# Side-chain edits in a minibinder against YgiN

The target is the bacterial quinol monooxygenase YgiN.

Target sequence: MVHVLASLYIKEGCLAEFIEIFKANVPNVLKEDGCIEYVPAIDLVTDIPTQDKNACIVTVIEKWDSLEALQAHSVAPHMLAYGEQVKGMLEKVSLKILQNA

Starting binder sequence: SDVAKLTPDQIAELRRQMQDMVDRMHANGPDLNIEIEVNADEDHYVSLDVDADEDDGFVVFQITLLYALLAYKFRQQQ

All structures and binding effects described here are predicted by computation, and none has been measured in the laboratory.

## 1. D56Y/L70R

The variant D56Y/L70R scores below the starting design, which remains the current lead. Binder D56, in a loop, forms a salt bridge with target K87, while binder L70, in helix 2, rests against target Q71. Tyrosine removes the negative charge, and arginine puts a positive one in place of a nonpolar contact. Either could be costly, but the variant has no reliably modelled pose to show which.

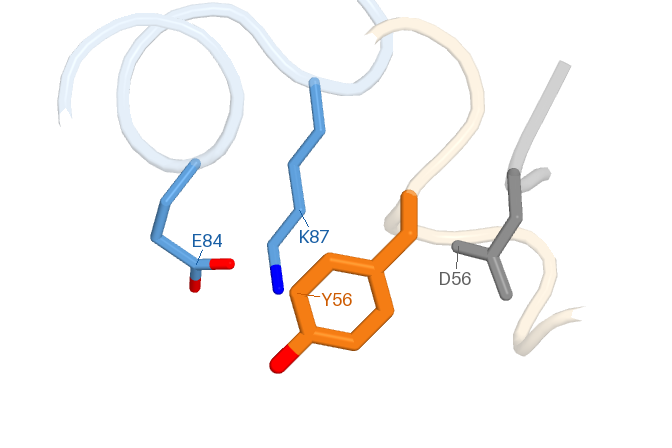
D56Y beside target E84 and K87, with the old side chain in gray, the new one in orange and target residues in blue. These views use one predicted model apiece and draw its polar contacts as dashes; only those that persist from model to model count as bonds in the text.

## 2. L66I

With L66I, predicted binding is weaker, and leucine stays. This helix 2 residue lies against target V75. Isoleucine is just as large and nonpolar, but it branches next to the backbone, which may suit the helix or the contact less well. The variant cannot be placed on the target with confidence, so this explanation is tentative.

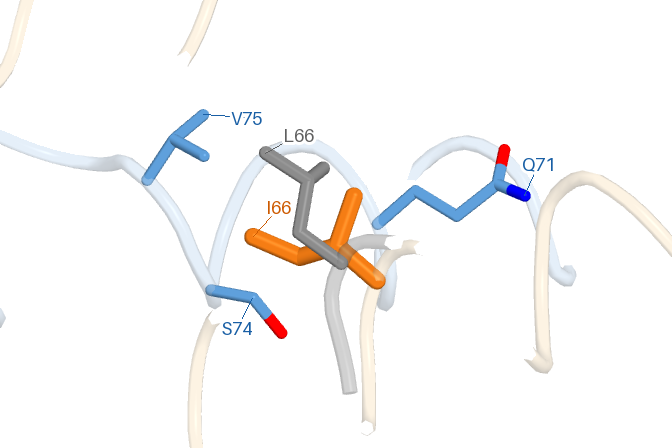
L66I with target Q71, S74 and V75.

## 3. D55S/F61L

The pair D55S/F61L is predicted to be harmful and is not kept. In the current lead, loop residue D55 only grazes target K87 and G88, whereas F61 in helix 2 covers the target's strand residues V93 and L95. Losing the broad aromatic ring is a plausible cause, but the two edits are not separated and the new pose is uncertain.

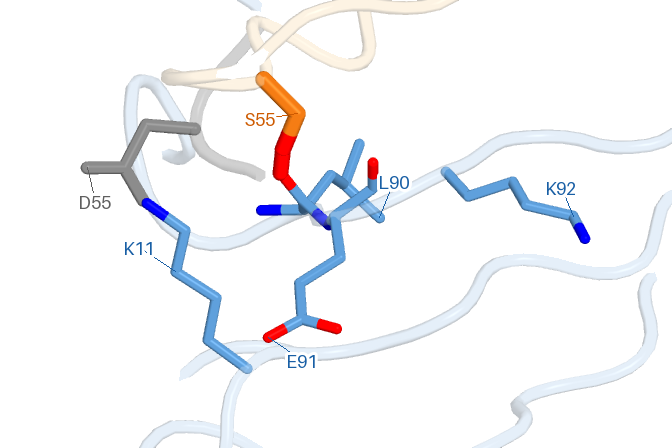
D55S near target K11, L90, E91 and K92, with the old binder superimposed on the new pose.

## 4. G57V

Predicted affinity rises sharply with G57V, and this variant becomes the current lead. The glycine, at the start of binder helix 2, makes no lasting contact with the target. Valine reaches target L90, E91 and K92, where a loop runs into a strand.

Two polar contacts appear elsewhere: binder N28 hydrogen-bonds to the backbone of target L80, and binder D55 forms a salt bridge with target K11. Valine probably fills unused space, and its more restricted backbone may also steady the neighboring loop.

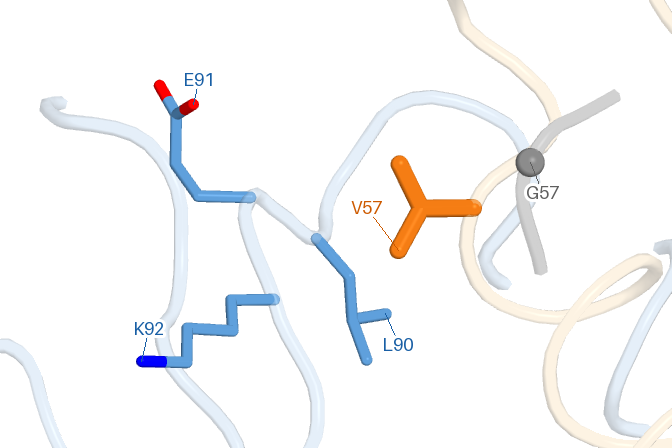
G57V with target L90, E91 and K92.

## 5. N28I

The N28I variant is expected to be a stronger binder and takes over as the current lead, carrying G57V with it. In helix 1, the asparagine's hydrogen bond to the backbone of target L80 gives way to isoleucine packing against target L80, A81 and E84.

Nonpolar contact along this target helix seems to be worth more than the single hydrogen bond, for which water can compete. The gain comes even though binder M21 loses target L80 and binder D56 loses its salt bridge to target K87.

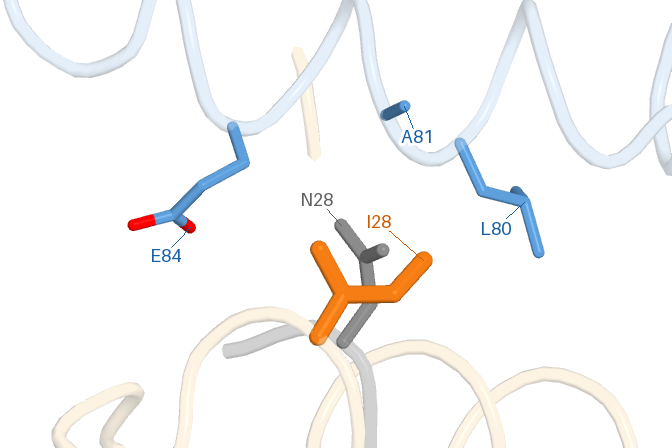
N28I with target L80, A81 and E84.

## 6. H26R

H26R leaves predicted binding essentially unchanged and is not carried forward. Neither histidine nor arginine at this helix 1 position makes steady contact with the target, which probably explains the tolerance. The salt bridge from binder D56 to target K87 returns without evident benefit.

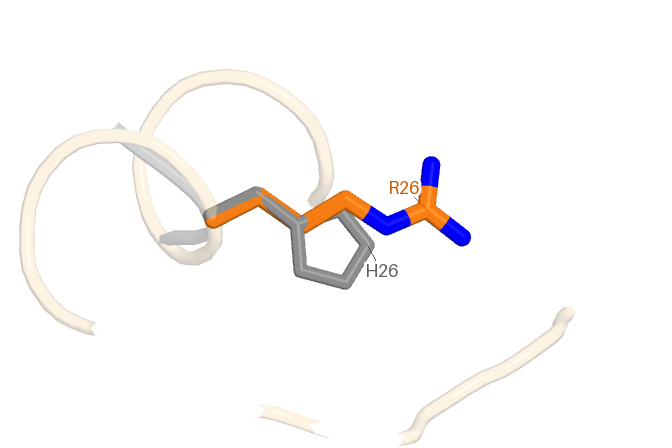
H26R, with no target residue near enough to be drawn.

## 7. L69M

The edit L69M is predicted to be harmless but brings no gain, so the current lead keeps leucine. Both side chains reach from helix 2 to target L67, L70 and Q71, suggesting that flexible methionine can fill much the same space. Elsewhere, binder L65 trades target S74 for L95, and binder V57 loses touch with target L90.

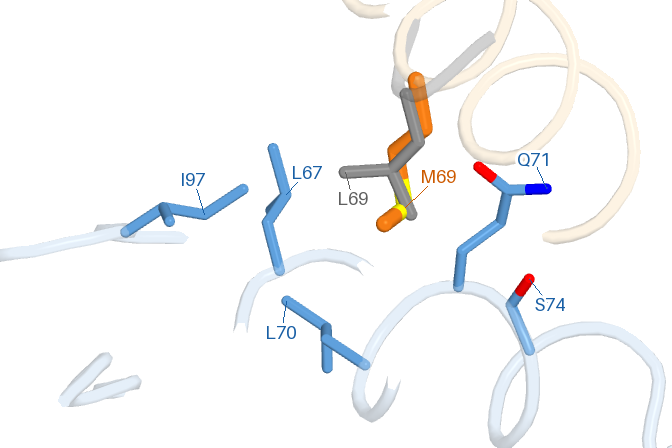
L69M among target L67, L70, Q71, S74 and I97.

## 8. M25W/F58W

With M25W/F58W, predicted affinity falls steeply, and both edits are dropped. Binder position 25, in helix 1, touches target L80 as either residue. In helix 2, F58 sits among target Y82, G83, V86 and L90. Tryptophan there loses V86 but adds target L8, M79 and V93.

Binder Q62 meanwhile loses its hydrogen bond to the backbone of target M79, although binder D56 regains target K87. The extra bulk may disturb the fit even as it touches more residues, but neither tryptophan can be blamed alone.

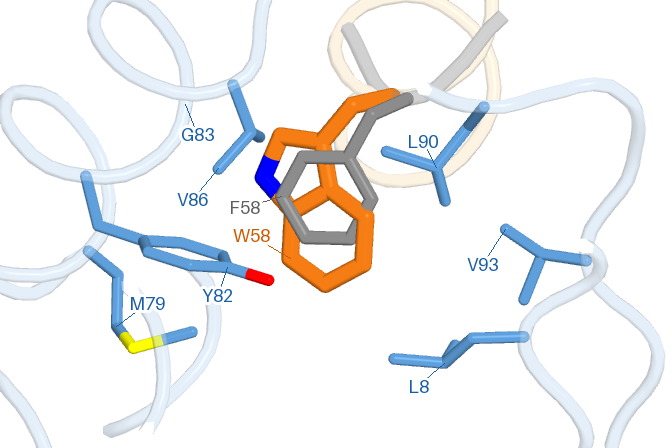
F58W among target L8, M79, Y82, G83, V86, L90 and V93.

## 9. G29N/Y72H

The variant G29N/Y72H scores above the current lead and replaces it. Binder G29, in a loop, hardly reaches target E84, whereas asparagine lies against that glutamate and hydrogen-bonds to it. In helix 2, Y72 rests on target L67, which the smaller histidine only brushes.

Binder D56 also recovers its salt bridge with target K87, while binder L69 loses target L67. An amide donating to a carboxylate is an attractive explanation for the gain, but neither edit is tested alone.

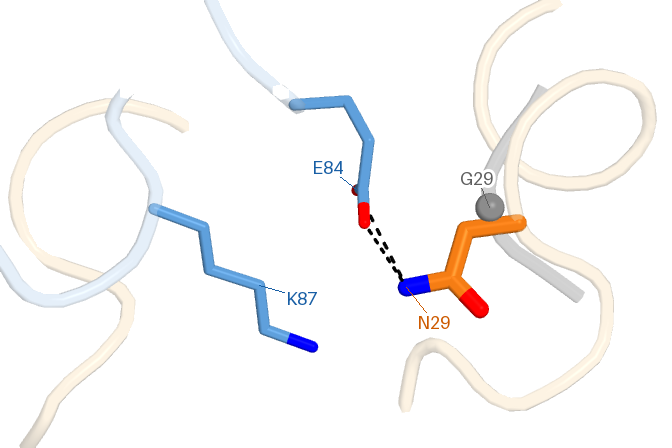
G29N with target E84 and K87.

## 10. F58T/L70Q

Predicted binding is weaker for F58T/L70Q, and the current lead stands. Threonine at binder position 58 keeps target G83 and V86 but gives up Y82 and L90. Glutamine at position 70 replaces packing against target Q71 with a hydrogen bond to it.

Binder M21, V57 and L69 pick up target L80, L90 and L67, respectively, without making up the difference. Threonine may underfill the space that the phenyl ring occupies, though the glutamine could also contribute.

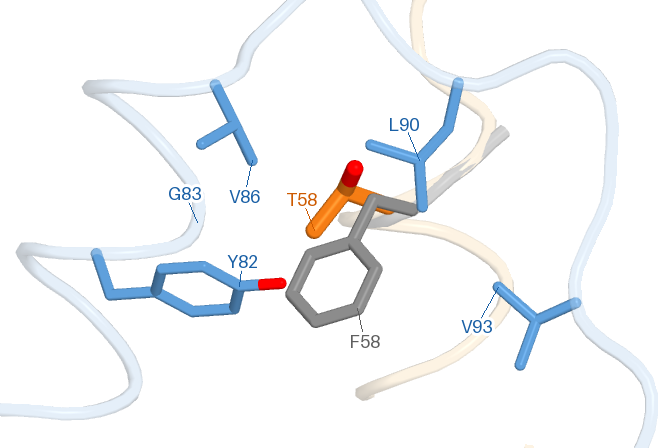
F58T with target Y82, G83, V86, L90 and V93.

## 11. M21L

M21L scores about level with the current lead and is not adopted. Methionine in helix 1 contacts target V75, while leucine contacts target L80 instead, and binder V57 regains target L90. One nonpolar contact appears to substitute for another.

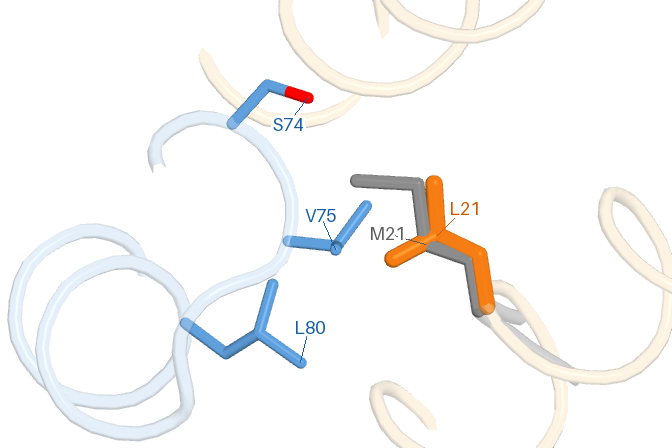
M21L with target S74, V75 and L80.

## 12. R24Y

The R24Y variant is expected to be a weaker binder, so arginine is retained. From helix 1, R24 both lies against target L80 and hydrogen-bonds to the backbone of target V75. Tyrosine preserves only the packing, and binder I28 loses target E84.

New contacts from binder M25 and V57, and a backbone hydrogen bond between binder D55 and target G88, do not compensate. The position seems to benefit from arginine's long nonpolar stem combined with a hydrogen-donating tip.

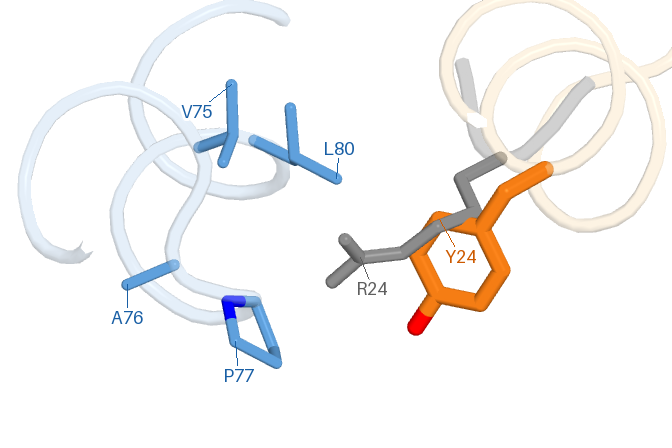
R24Y with target V75, A76, P77 and L80.

## 13. Q17L/Q62G

Q17L/Q62G scores far below the current lead and is set aside. Binder Q17, in helix 1, has only marginal contact with target Q71, and leucine has no steady contact at all. In helix 2, Q62 hydrogen-bonds to the backbone of target M79. The variant adopts a different pose, in which the backbone of G62 bonds to target Q71.

Glycine may both remove an anchor and loosen the helix, although a contribution from Q17L cannot be excluded.

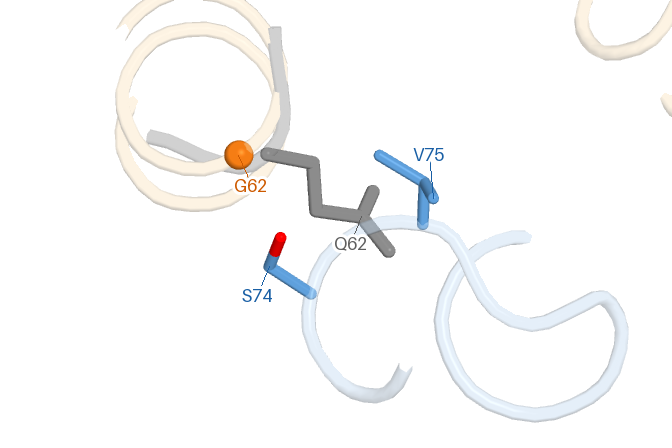
Q62G near target S74 and V75, with the old binder superimposed on the new pose.

## 14. L69V

The edit L69V is predicted to be very harmful and is not kept. Leucine contacts target L70 and Q71, whereas valine contacts target L67 and Q71. Binder M25, D55 and V57 even gain contacts, so the interface changes do not readily explain so large a loss. Since methionine is tolerated here, valine's shorter reach or its poorer fit to a helical backbone may be responsible.

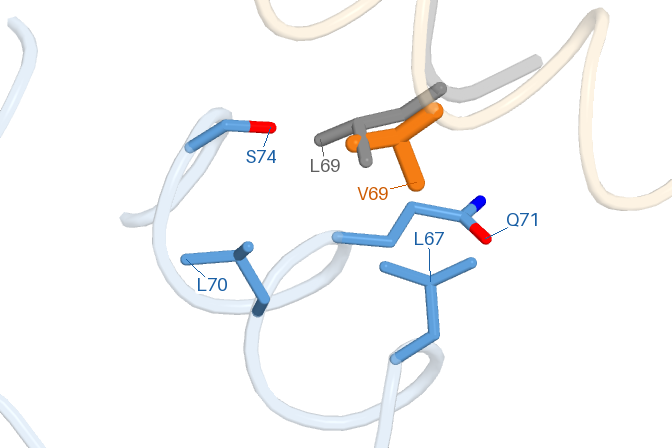
L69V with target L67, L70, Q71 and S74.

## 15. L66R

Predicted affinity falls with L66R, leaving the current lead in place. Arginine keeps leucine's contact with target V75 and adds a hydrogen bond to the backbone of target Q71. Nearby, binder L69 and H72 gain contacts, but at the other end of helix 2, binder D56 loses target K87 and V57 loses target K92.

Partly burying a charge may cost more than the new bond returns. Together with L66I, this suggests that both shape and nonpolar character matter here.

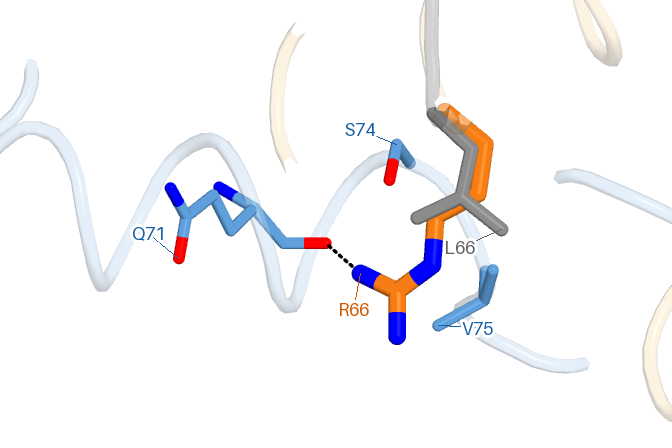
L66R with target Q71, S74 and V75.

## 16. H44G

With H44G, predicted binding is about the same, and histidine stays. The position lies in binder strand 3, and neither residue makes steady contact with the target, consistent with a site outside the interface.

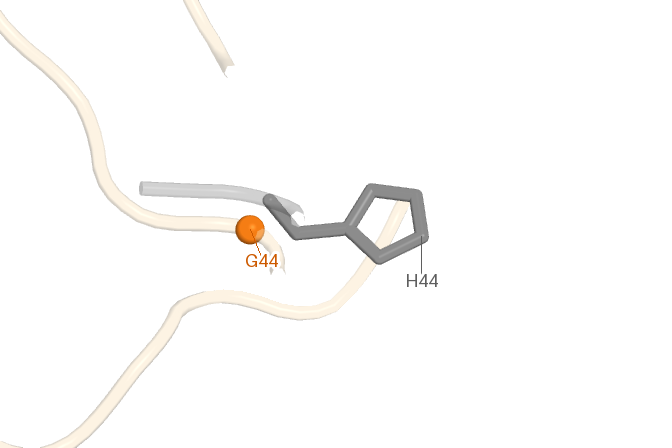
H44G, with no target residue close enough to be shown.

## The final design

The best design overall is variant 9, which carries N28I/G29N/G57V/Y72H and is predicted to bind far more strongly than the starting design.

Final sequence: SDVAKLTPDQIAELRRQMQDMVDRMHAINPDLNIEIEVNADEDHYVSLDVDADEDDVFVVFQITLLYALLAHKFRQQQ

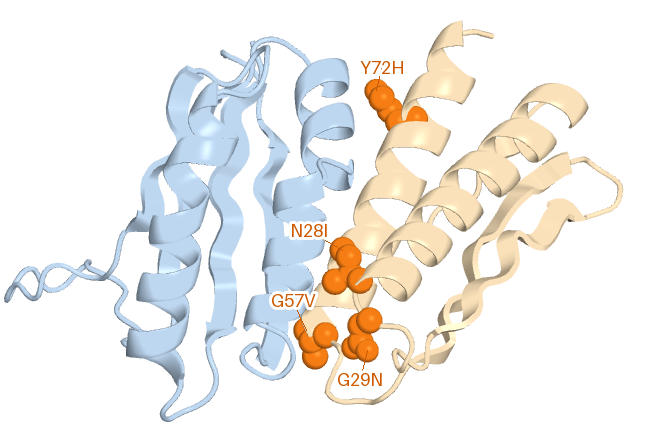
The whole final complex, with the target in pale blue, the binder in pale orange and side chains that differ from the start as orange spheres.

## What YgiN asks of a binder

The predictions favor a largely nonpolar face on binder helix 2. At one end, V57 meets target E91 and K92, F58 sits among target Y82, G83, V86 and L90, and F61 covers target V93 and L95. Farther along, leucines 65, 66, 69 and 70 follow the target helix from L70 to V75. Valine in place of glycine at position 57 gives the largest predicted gain, and isoleucine at position 28 adds useful packing from helix 1.

Polar side chains complete the modelled interface where they have specific partners. Binder R24 and Q62 bond to the target backbone at V75 and M79, N29 bonds to target E84, and D55 and D56 pair with target K11 and K87.

The predictions tolerate leucine at 21, methionine at 69 and the edits at the noncontacting positions 26 and 44. They disfavor isoleucine or arginine at 66, valine at 69 and tyrosine at 24. On the less direct evidence of paired edits, they also favor keeping phenylalanine at 58 and 61, glutamine at 62, leucine at 70 and both loop aspartates. Overall, they reward side chains of suitable size and shape, and extra contacts alone do not ensure stronger predicted binding.